# Antibody Fv designs against the enterobacterial ligand-binding protein SH3

The starting design was an antibody Fv set against the ligand-binding protein SH3 from Enterobacterales, whose sequence here may represent one domain.

Target: MAWCKAVLSPASVTHDYTSAYPDPIAVSKGERVLISHCDLQWRGWVWVTLASGKSGWAPQQLFSALSSHEGLCREDYCAHELTVRTGETLTILNALNGWYYAQKADGERGWLPQECATLL

Starting Fv: VH: QVQLVQSGAEVKKPGASVKVSCRASGYTFIFYGISWVRQAPGQGLEWMGWIRTSRGNTDYSQKLQGRVTMTTDTSTNTVYMELRTLQSDDTAVYYCARTPGLSPESFYSNYKGVWGQGTTVTVSS VL: DVVMTQSPLSLPVTLGQPASISCRSSQSVGYSNGPIFLNWFQQGPGQSPRRLIYKASDRDSGVPDRFSGSGSGTDFTLKISRVEAEDVGVYYCMQMFKLPRTFGGGTKVEIK

The predicted pose of the binder on its target:
């Protein structure tokens, strides 16, 4: 999307990965969110809270600051993670903060750790 | 049967270095980080630092910055902690511990918090 | 650094009675409506630490339900509903919200 360039590269899954997100957040472009910055070892991810009260992790790059605790979402985002198996072929659409945003053969899109796949 | 097995006890002189190994088994090594924690005799626990096993990036306590190096070998599922310029107050039991490595969300997933058996390092003149 | 203060430092307890350990942080170690980055560890005599509680209140795999954690913001509590002989040892709280990660000073639980 506009905050990252499209990368249409094939990749092969090198490790099984199971989604850690049973109920991923989704944030719409133009939505205002509460942002909690963290000093965690996973740099580039921020904890966001939606007006509904639902919360989750999102890339910091998605938000323009409105204040020290509030941001404006710049692009549509869903925290959905793929569940993948070793040997599966994916199309990498984007790479951000140590993760790939990818598409499976069946058209499902989502995030997976870069550790789990090798670009072809 | 998640396991962390550490190398054996070490006796060192002031000014020397020590390198302690921590070998992981029973889980996907690159999905978790390894933290190092030490405990001086009769004292509490002190966090030394952390390494992301998949990428080798580290965070060290400010107190030890410049004296400590953590490395990883993904072919043997092993993390190393090297502490240089040893002094007598570095005498401690050194532990490795499995911690979240891929994302903050894995911190919320139920993962088993596993520690190595500890490695006694004695620094004496 | 985030300072973690435990009380009491020593806690003699009669077998079968409850025990309560307090941990206070010098600043918040979590989000107001989100994750709390606080762990509790148990270290038996001569043993490695063992994680009991993560996220302030979630029991680690294999931890008996007599252990419970609670709290938010800067004030946290570990409770043992009925102390057993195997519960002797030193208990530590630890925050993982800020670098460096820091432990409390420990609470020694012993049977009187």
């Amino acid at each position: 999307m506009a905050w990252c360039k499209a990368v249409l590269s094939p990749a092969s899954v090198t490790h099984d990965y199971t989604s850690a997100y049973p109920d991923p957040i989704a944030v719409s472009k133009g939505e205002r969110v509460l942002i909690s910055h963290c000093d965690l070892q996973w740099r580039g991810w921020v904890w966001v809270t939606l007006a509904s009260g639902k919360s989750g992790w999102a890339p910091q790059q998605l938000f323009s600051a409105l204040s020290s605790h509030e941001g404006l979402c710049r692009e549509d985002y869903c925290a959905h993670e793929l569940t993948v198996r070793t040997g599966e072929t994916l199309t990498i659409l984007n790479a951000l903060n140590g993760w790939y945003y990818a598409q499976k053969a069946d058209g499902e899109r989502g995030w997976l750790p870069q550790e789990c796949a090798t670009l072809l | 049967q998640v396991q962390l097995v550490q190398s054996g006890a070490e006796v060192k002189k002031p000014g020397a270095s020590v390198k302690v190994s921590c070998r992981a088994s029973g889980y996907t090594f690159i999905f978790y980080g390894i933290s190092w924690v030490r405990q001086a005799p009769g004292q509490g626990l002190e966090w030394m630092g952390w390494i992301r096993t998949s990428r080798g990036n580290t965070d060290y306590s400010q107190k030890l910055q410049g004296r400590v190096t953590m490395t990883t070998d993904t072919s043997t599922n092993t993390v190393y902690m090297e502490l240089r310029t040893l002094q007598s107050d570095d005498t401690a039991v050194y532990y490795c511990a499995r911690t979240p490595g891929l994302s903050p969300e894995s911190f919320y997933s139920n993962y088993k918090g596993v520690w190595g058996q500890g490695t006694t390092v004695t620094v004496s003149s | 650094d985030v300072v973690m203060t435990q009380s009491p430092l020593s806690l003699p307890v009669t077998l079968g009675q409850p025990a309560s350990i307090s941990c206070r942080s010098s600043q918040s170690v979590g989000y107001s409506n989100g994750p709390i980055f606080l762990n509790w560890f148990q270290q038996g005599p001569g043993q490695s630490p063992r994680r009991l509680i993560y996220k302030a209140s979630d029991r680690d795999s294999g931890v008996p339900d007599r252990f419970s954690g609670s709290g938010s913001g800067t004030d946290f509590t570990l409770k043992i509903s009925r102390v057993e002989a195997e519960d002797v040892g030193v208990y530590y709280c630890m925050q993982m919200f800020k670098l460096p990660r820091t432990f409390g000073g420990g609470t020694k639980v012993e049977i009187k």

Numbering runs sequentially along each chain, not by an antibody scheme. All structures and effects described here were predicted, and none was measured.

Heavy-chain CDR-H3 lay across an aromatic patch formed by target Tyr21, Trp42, Trp57 and Trp99. In CDR-H2, heavy-chain Arg52 and Arg55 made salt bridges with target Glu115, while Trp50 rested against target Gln41. Light-chain CDR-L1 covered target Trp47, and CDR-L3 met target Asp39. Each mutant was built on and compared with the working design, the best one found up to that point.

## 1. Heavy-chain Glu105 to Arg, light-chain Tyr31 to Ala

Predicted affinity was higher with these replacements, and the mutant became the working design. In CDR-H3, Glu105 had touched only target Tyr21. Arginine reached further, lying against target Trp45, Trp57, Trp99 and Trp111, hydrogen bonding to the Ala79 backbone and forming a salt bridge with Glu81. A long cation suits such aromatic, acidic surroundings. In CDR-L1, alanine gave up tyrosine's contacts with target Ser36 and Trp57 but kept Trp47. Either replacement could have supplied the gain.

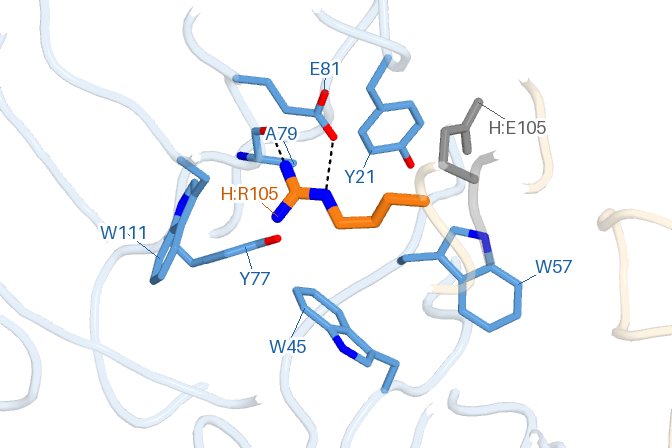
Heavy-chain Glu105 (gray) to Arg (orange), with target residues in blue, including Tyr21, Trp57 and Glu81. In every panel, a dashed line is a polar contact in that particular model; the description keeps to bonds found in a majority of the models.

## 2. Heavy-chain Ser54 to Gly, light-chain Ser32 to Tyr

The modelled interface improved, and both replacements were carried forward. Tyr32 kept serine's backbone hydrogen bonds to target Ser36 and Trp47 and added ring contacts with Leu34 and Thr49. In CDR-H2, Gly54 forfeited the hydrogen bond to target Glu115, and neighboring Arg55 lost its salt bridge there. The added packing may have outweighed these losses, though the replacements were not separated.

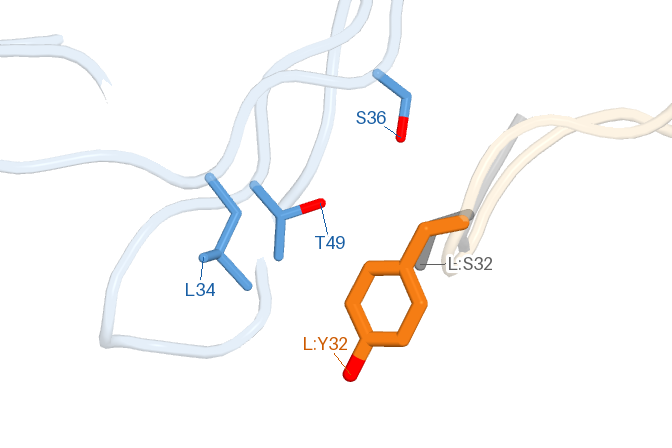
Light-chain Ser32 to Tyr, with target Leu34, Ser36 and Thr49.

## 3. Heavy-chain Arg55 to Gln, heavy-chain Pro104 to Leu

The calculation showed no clear preference, so the working design stood. Gln55 hydrogen bonded to target Glu115, where arginine had bonded to Gln114. Leu104 retained proline's contacts with target Trp45 and Trp57 and exchanged Trp42 for Leu40. Both replacements appeared to trade like for like, polar at one site and nonpolar at the other.

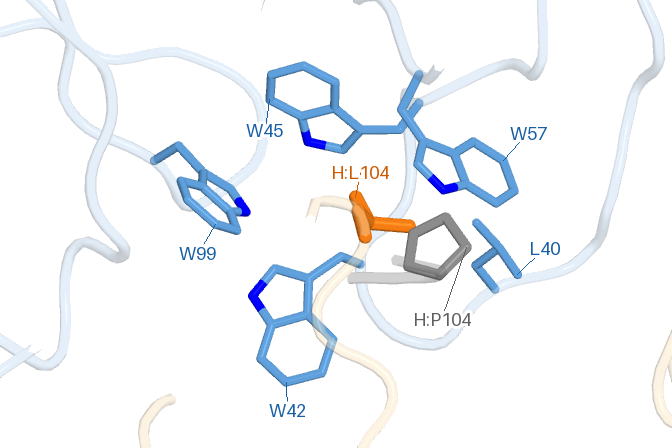
Heavy-chain Pro104 to Leu, with target Leu40, Trp42, Trp45 and Trp57.

## 4. Heavy-chain Gly101 to Leu

This replacement was predicted to destabilize the complex and was dropped. Glycine had only grazed target Trp42, and leucine made no substantial contact either, while adjacent heavy-chain Pro100 lost its packing against that tryptophan. A side chain here may disturb the shape of CDR-H3 without burying useful surface.

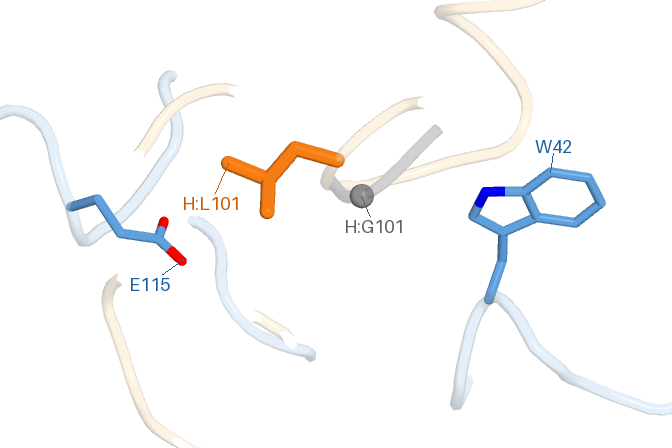
Heavy-chain Gly101 to Leu, with target Trp42 and Glu115.

## 5. Light-chain Tyr32 to Asn, light-chain Phe37 to Trp

The modelled interaction got weaker, and neither replacement was kept. Asn32 lost tyrosine's contacts with target Leu34 and Thr49 and its backbone bonds to Ser36 and Trp47. Trp37 added target Trp42 to the existing Trp57 contact, but light-chain Ala31 slipped off target Trp47. The polar amide or the larger ring could each have unsettled CDR-L1.

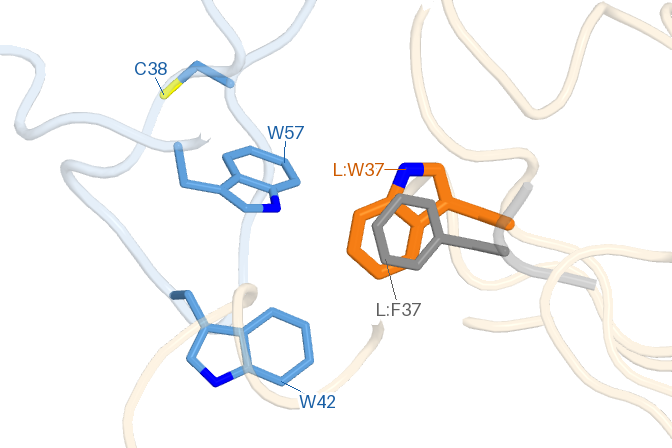
Light-chain Phe37 to Trp, with target Cys38, Trp42 and Trp57.

## 6. Light-chain Leu99 to Ser

The calculation favored this mutant, which became the working design. In CDR-L3, leucine had leaned on target Gln41, whereas serine hydrogen bonded through its backbone to target Asp39. Light-chain Pro35 also gained contact with target Trp57. Because the bond came from the main chain, the smaller side chain probably helped by letting the loop settle against this polar stretch.

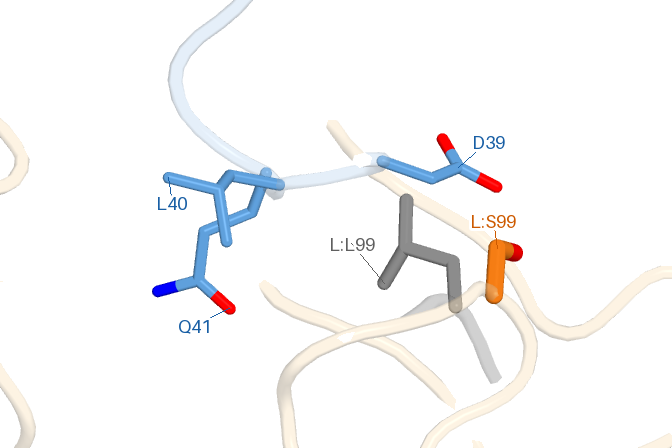
Light-chain Leu99 to Ser, with target Asp39, Leu40 and Gln41.

## 7. Heavy-chain Arg55 to Ser, light-chain Ala31 to Tyr

Predicted affinity was much lower, and the pair was discarded. Ser55 was too short to maintain arginine's contacts with target Gly98, Gln114 and Glu115. The restored Tyr31 regained target Ser36 and Trp57 and bonded to the His37 backbone, yet heavy-chain Trp50 lost target Trp42. The added tyrosine contacts thus brought no net benefit, although the penalty could not be assigned to one replacement.

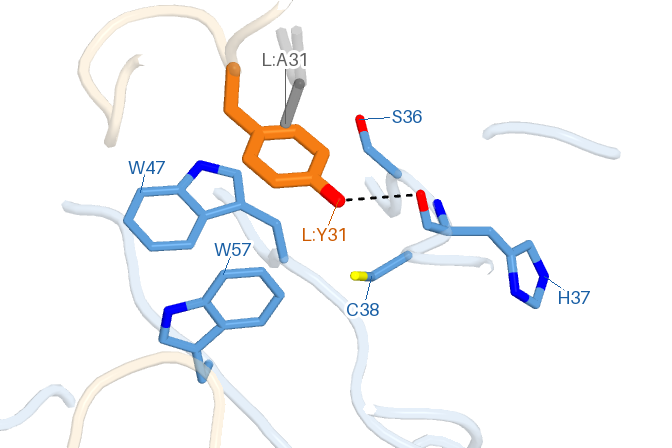
Light-chain Ala31 to Tyr, with target Ser36, His37, Trp47 and Trp57.

## 8. Heavy-chain Pro100 to Phe

The modelled interface deteriorated, so proline stayed. Phenylalanine met target Trp42 just as proline had, without finding another partner. The backbone hydrogen bond of heavy-chain Leu102 moved from target Trp99 to Trp42, suggesting that proline's compact, rigid ring helped position CDR-H3.

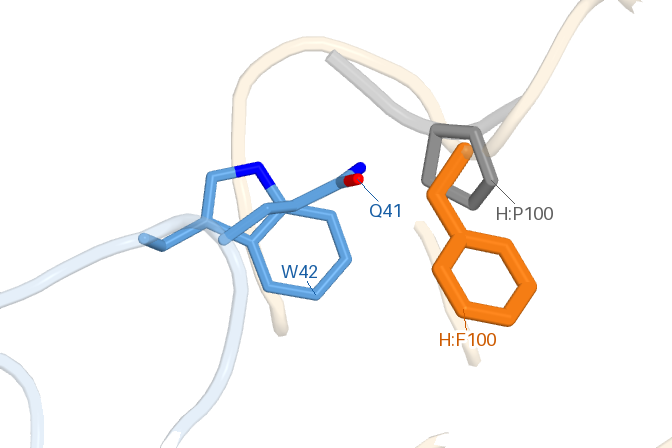
Heavy-chain Pro100 to Phe, with target Gln41 and Trp42.

## 9. Heavy-chain Arg55 to Ile, heavy-chain Arg105 to Gln

Predicted affinity was about the same, and the working design was retained. Ile55 kept only the contact with target Glu115. Gln105 stayed against target Tyr21 but lost Trp57 and the Glu81 salt bridge. The contacts did not explain why these losses cost so little, but neither arginine appeared indispensable.

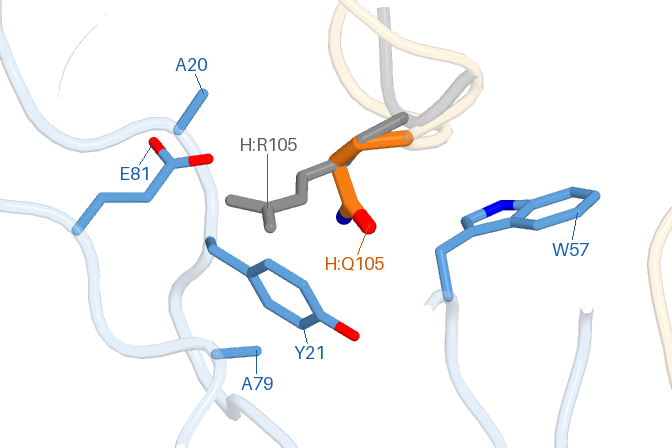
Heavy-chain Arg105 to Gln, with target Tyr21, Trp57 and Glu81.

## 10. Heavy-chain Gly101 to Ile, heavy-chain Arg105 to Ile

The calculation strongly disfavored this pair, and it was set aside. Ile101 lost glycine's backbone hydrogen bond to target Trp42, and heavy-chain Trp50 and Pro100 also came off that residue. Ile105 kept only target Tyr21, as glutamine had in mutant 9. Taken with mutant 4, this pointed toward crowding at position 101, though a nonpolar residue near target Glu81 may have contributed.

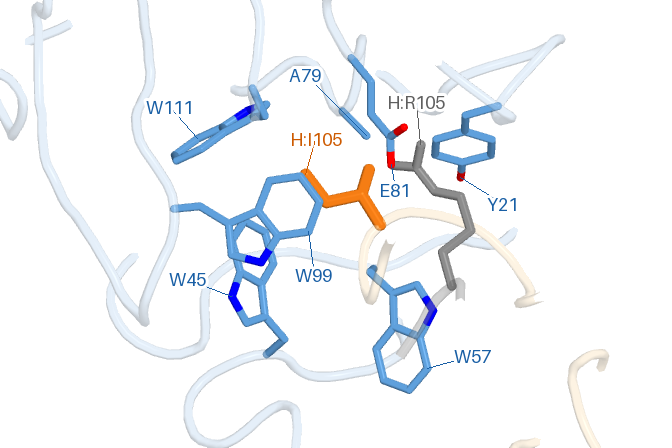
Heavy-chain Arg105 to Ile, with the old binder laid onto the new pose near target Tyr21, Trp57 and Glu81.

## 11. Light-chain Pro35 to Arg, light-chain Arg101 to Tyr

The modelled interaction became far weaker, and both replacements were dropped. Pro35 had nestled against target Trp47 and Trp57, while arginine merely brushed Pro22. In CDR-L3, Tyr101 exchanged arginine's contacts with target Leu40 and the Asp39 backbone for hydrogen bonds to Asp39 and Gln41. Heavy-chain Tyr108 also left target Trp47. Lost tryptophan coverage was a plausible cause, but neither replacement was tested alone.

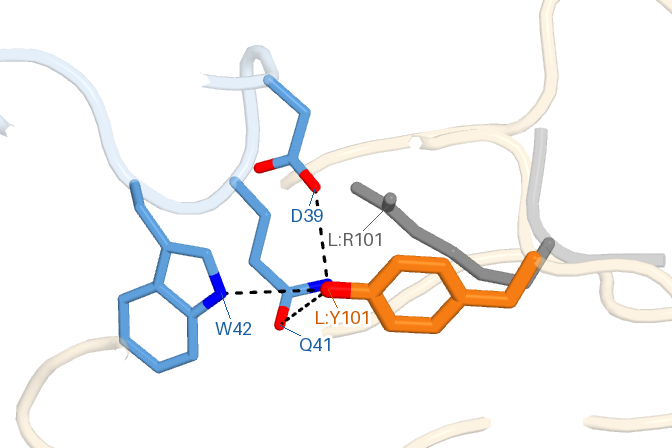
Light-chain Arg101 to Tyr, with the old binder laid onto the new pose near target Asp39, Gln41 and Trp42.

## 12. Heavy-chain Ile30 to Val

The modelled interface was essentially unchanged, and isoleucine remained. In CDR-H1, valine touched target His15 and Glu115 as before, so isoleucine's extra carbon apparently contributed little.

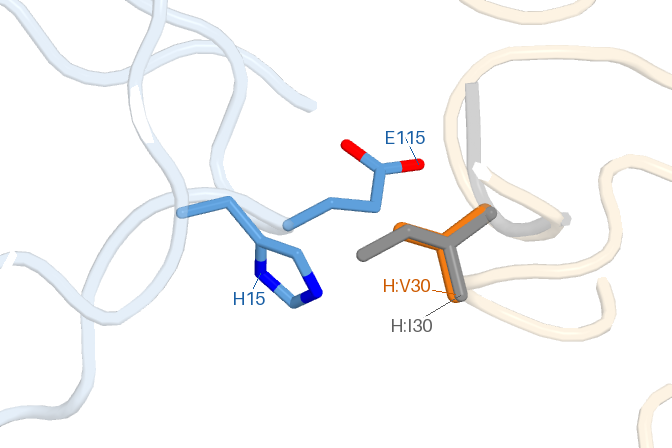
Heavy-chain Ile30 to Val, with target His15 and Glu115.

## 13. Light-chain Tyr32 to Pro

The calculation neither favored nor disfavored proline, and tyrosine was kept. The backbone bonds to target Ser36 and Trp47 disappeared, as did those from light-chain Asn33 to target Trp47 and Gly53. Proline's rigidity may have compensated, but the result also cast doubt on those bonds as the cause of the decline in mutant 5.

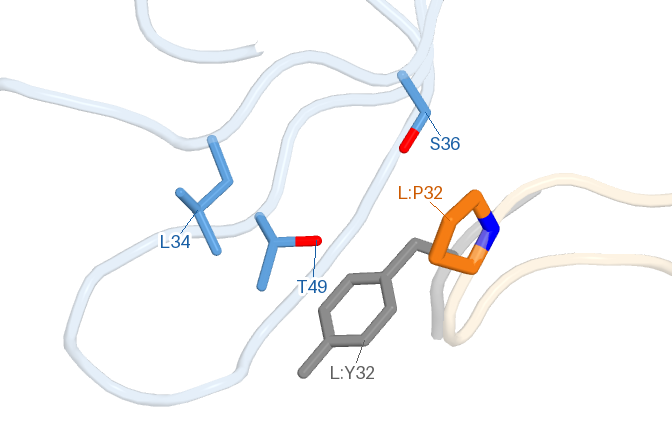
Light-chain Tyr32 to Pro, with target Leu34, Ser36 and Thr49.

## 14. Heavy-chain Trp50 to His

This replacement was predicted to destabilize the complex severely and was not adopted. Tryptophan had spanned target Gln41 and Trp42, whereas the smaller, more polar histidine reached only Gln41. Heavy-chain Gly101 also lost its backbone bond to target Trp42. The broad indole ring probably supported this whole part of the interface.

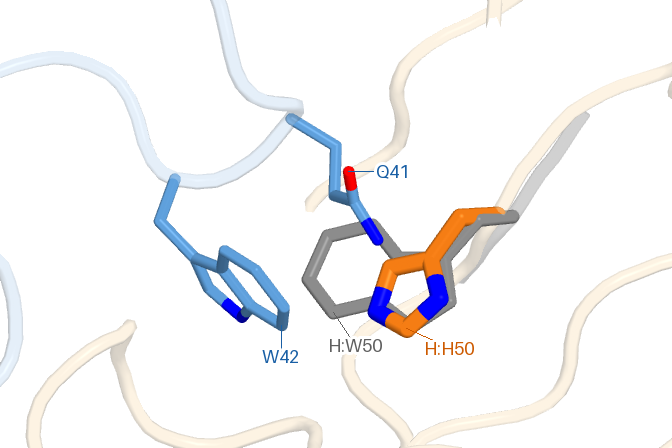
Heavy-chain Trp50 to His, with target Gln41 and Trp42.

## 15. Heavy-chain Ser103 to Ala, light-chain Tyr32 to Asp

Predicted affinity fell, leaving the working design in place. Ala103 preserved serine's contacts with target Trp45 and Trp99, and Asp32 preserved the backbone bonds to Ser36 and Trp47. However, light-chain Asn33 lost its bonds to target Gly53 and Ser55, and light-chain Phe97 its bond to target Asp39. A charge near target Leu34 may have been unsuitable, though Ala103 could not be ruled out.

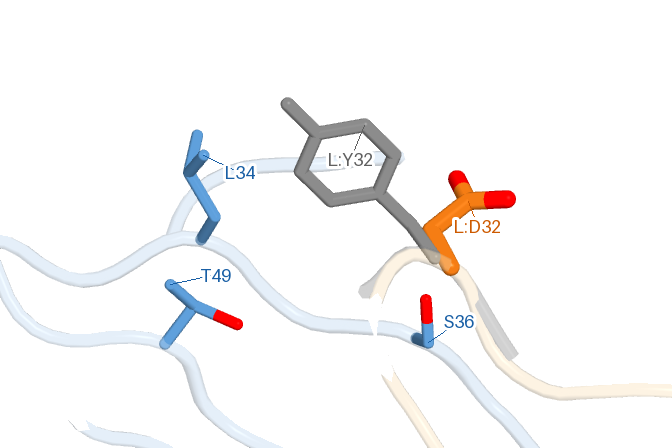
Light-chain Tyr32 to Asp, with target Leu34, Ser36 and Thr49.

## 16. Light-chain Phe97 to Gly

The modelled interaction held roughly steady, and phenylalanine was retained. Glycine kept the main-chain hydrogen bond with target Asp39, and light-chain Phe37 took over the contact with target Cys38. This CDR-L3 position seemed to work chiefly through its backbone.

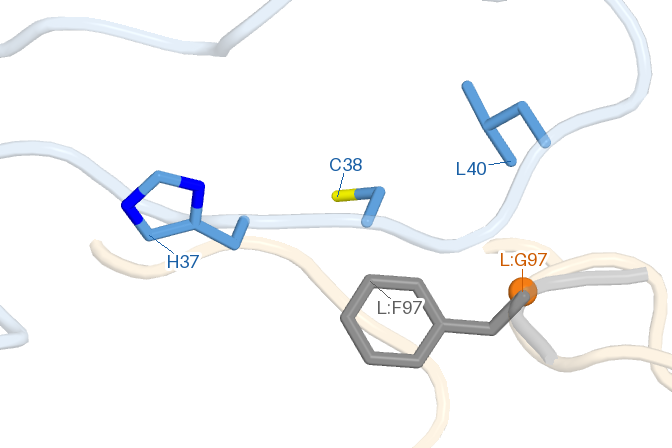
Light-chain Phe97 to Gly, with target His37, Cys38 and Leu40.

## The resulting design

Mutant 6 was the best overall. It carried heavy-chain Ser54 to Gly and Glu105 to Arg, with light-chain Tyr31 to Ala, Ser32 to Tyr and Leu99 to Ser. The calculation strongly favored it over the start and modelled its interface with confidence.

Final Fv: VH: QVQLVQSGAEVKKPGASVKVSCRASGYTFIFYGISWVRQAPGQGLEWMGWIRTGRGNTDYSQKLQGRVTMTTDTSTNTVYMELRTLQSDDTAVYYCARTPGLSPRSFYSNYKGVWGQGTTVTVSS VL: DVVMTQSPLSLPVTLGQPASISCRSSQSVGAYNGPIFLNWFQQGPGQSPRRLIYKASDRDSGVPDRFSGSGSGTDFTLKISRVEAEDVGVYYCMQMFKSPRTFGGGTKVEIK

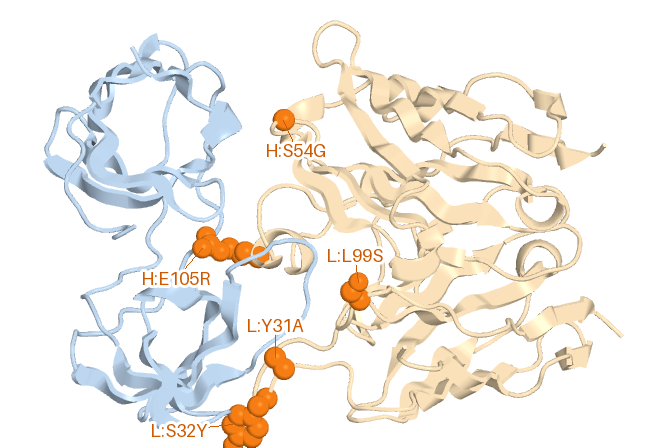
The final complex, with the target pale blue, the binder pale orange and side chains that differ from the start as orange spheres.

## What the predictions favor against this target

The predictions favored close coverage of the target's tryptophans. Around target Trp42, that meant a large aromatic at heavy-chain position 50, proline at 100 and glycine at 101. Single replacements supported each choice: shrinking the first or enlarging the others lowered predicted affinity.

Beside target Asp39, a small serine was favored over leucine at light-chain position 99, and position 97 needed little beyond its backbone. Over target Trp47 and Trp57, the favored design had compact light-chain Ala31 and Pro35, although the evidence came from paired replacements.

Arginine at heavy-chain position 105 suited target Tyr21 and Glu81 and replaced glutamate in an improved pair, but glutamine was tolerated. Near target Glu115, heavy-chain Arg52 held a salt bridge and was never varied, while position 55 accepted arginine, glutamine or isoleucine. Light-chain position 32 accepted tyrosine or proline.

Besides bulk at heavy-chain 100 and 101, the predictions suggested caution with serine at heavy-chain 55, isoleucine at heavy-chain 105, asparagine or aspartate at light-chain 32, and large replacements at light-chain 31, 35, 37 or 101, all of which were disfavored only in pairs.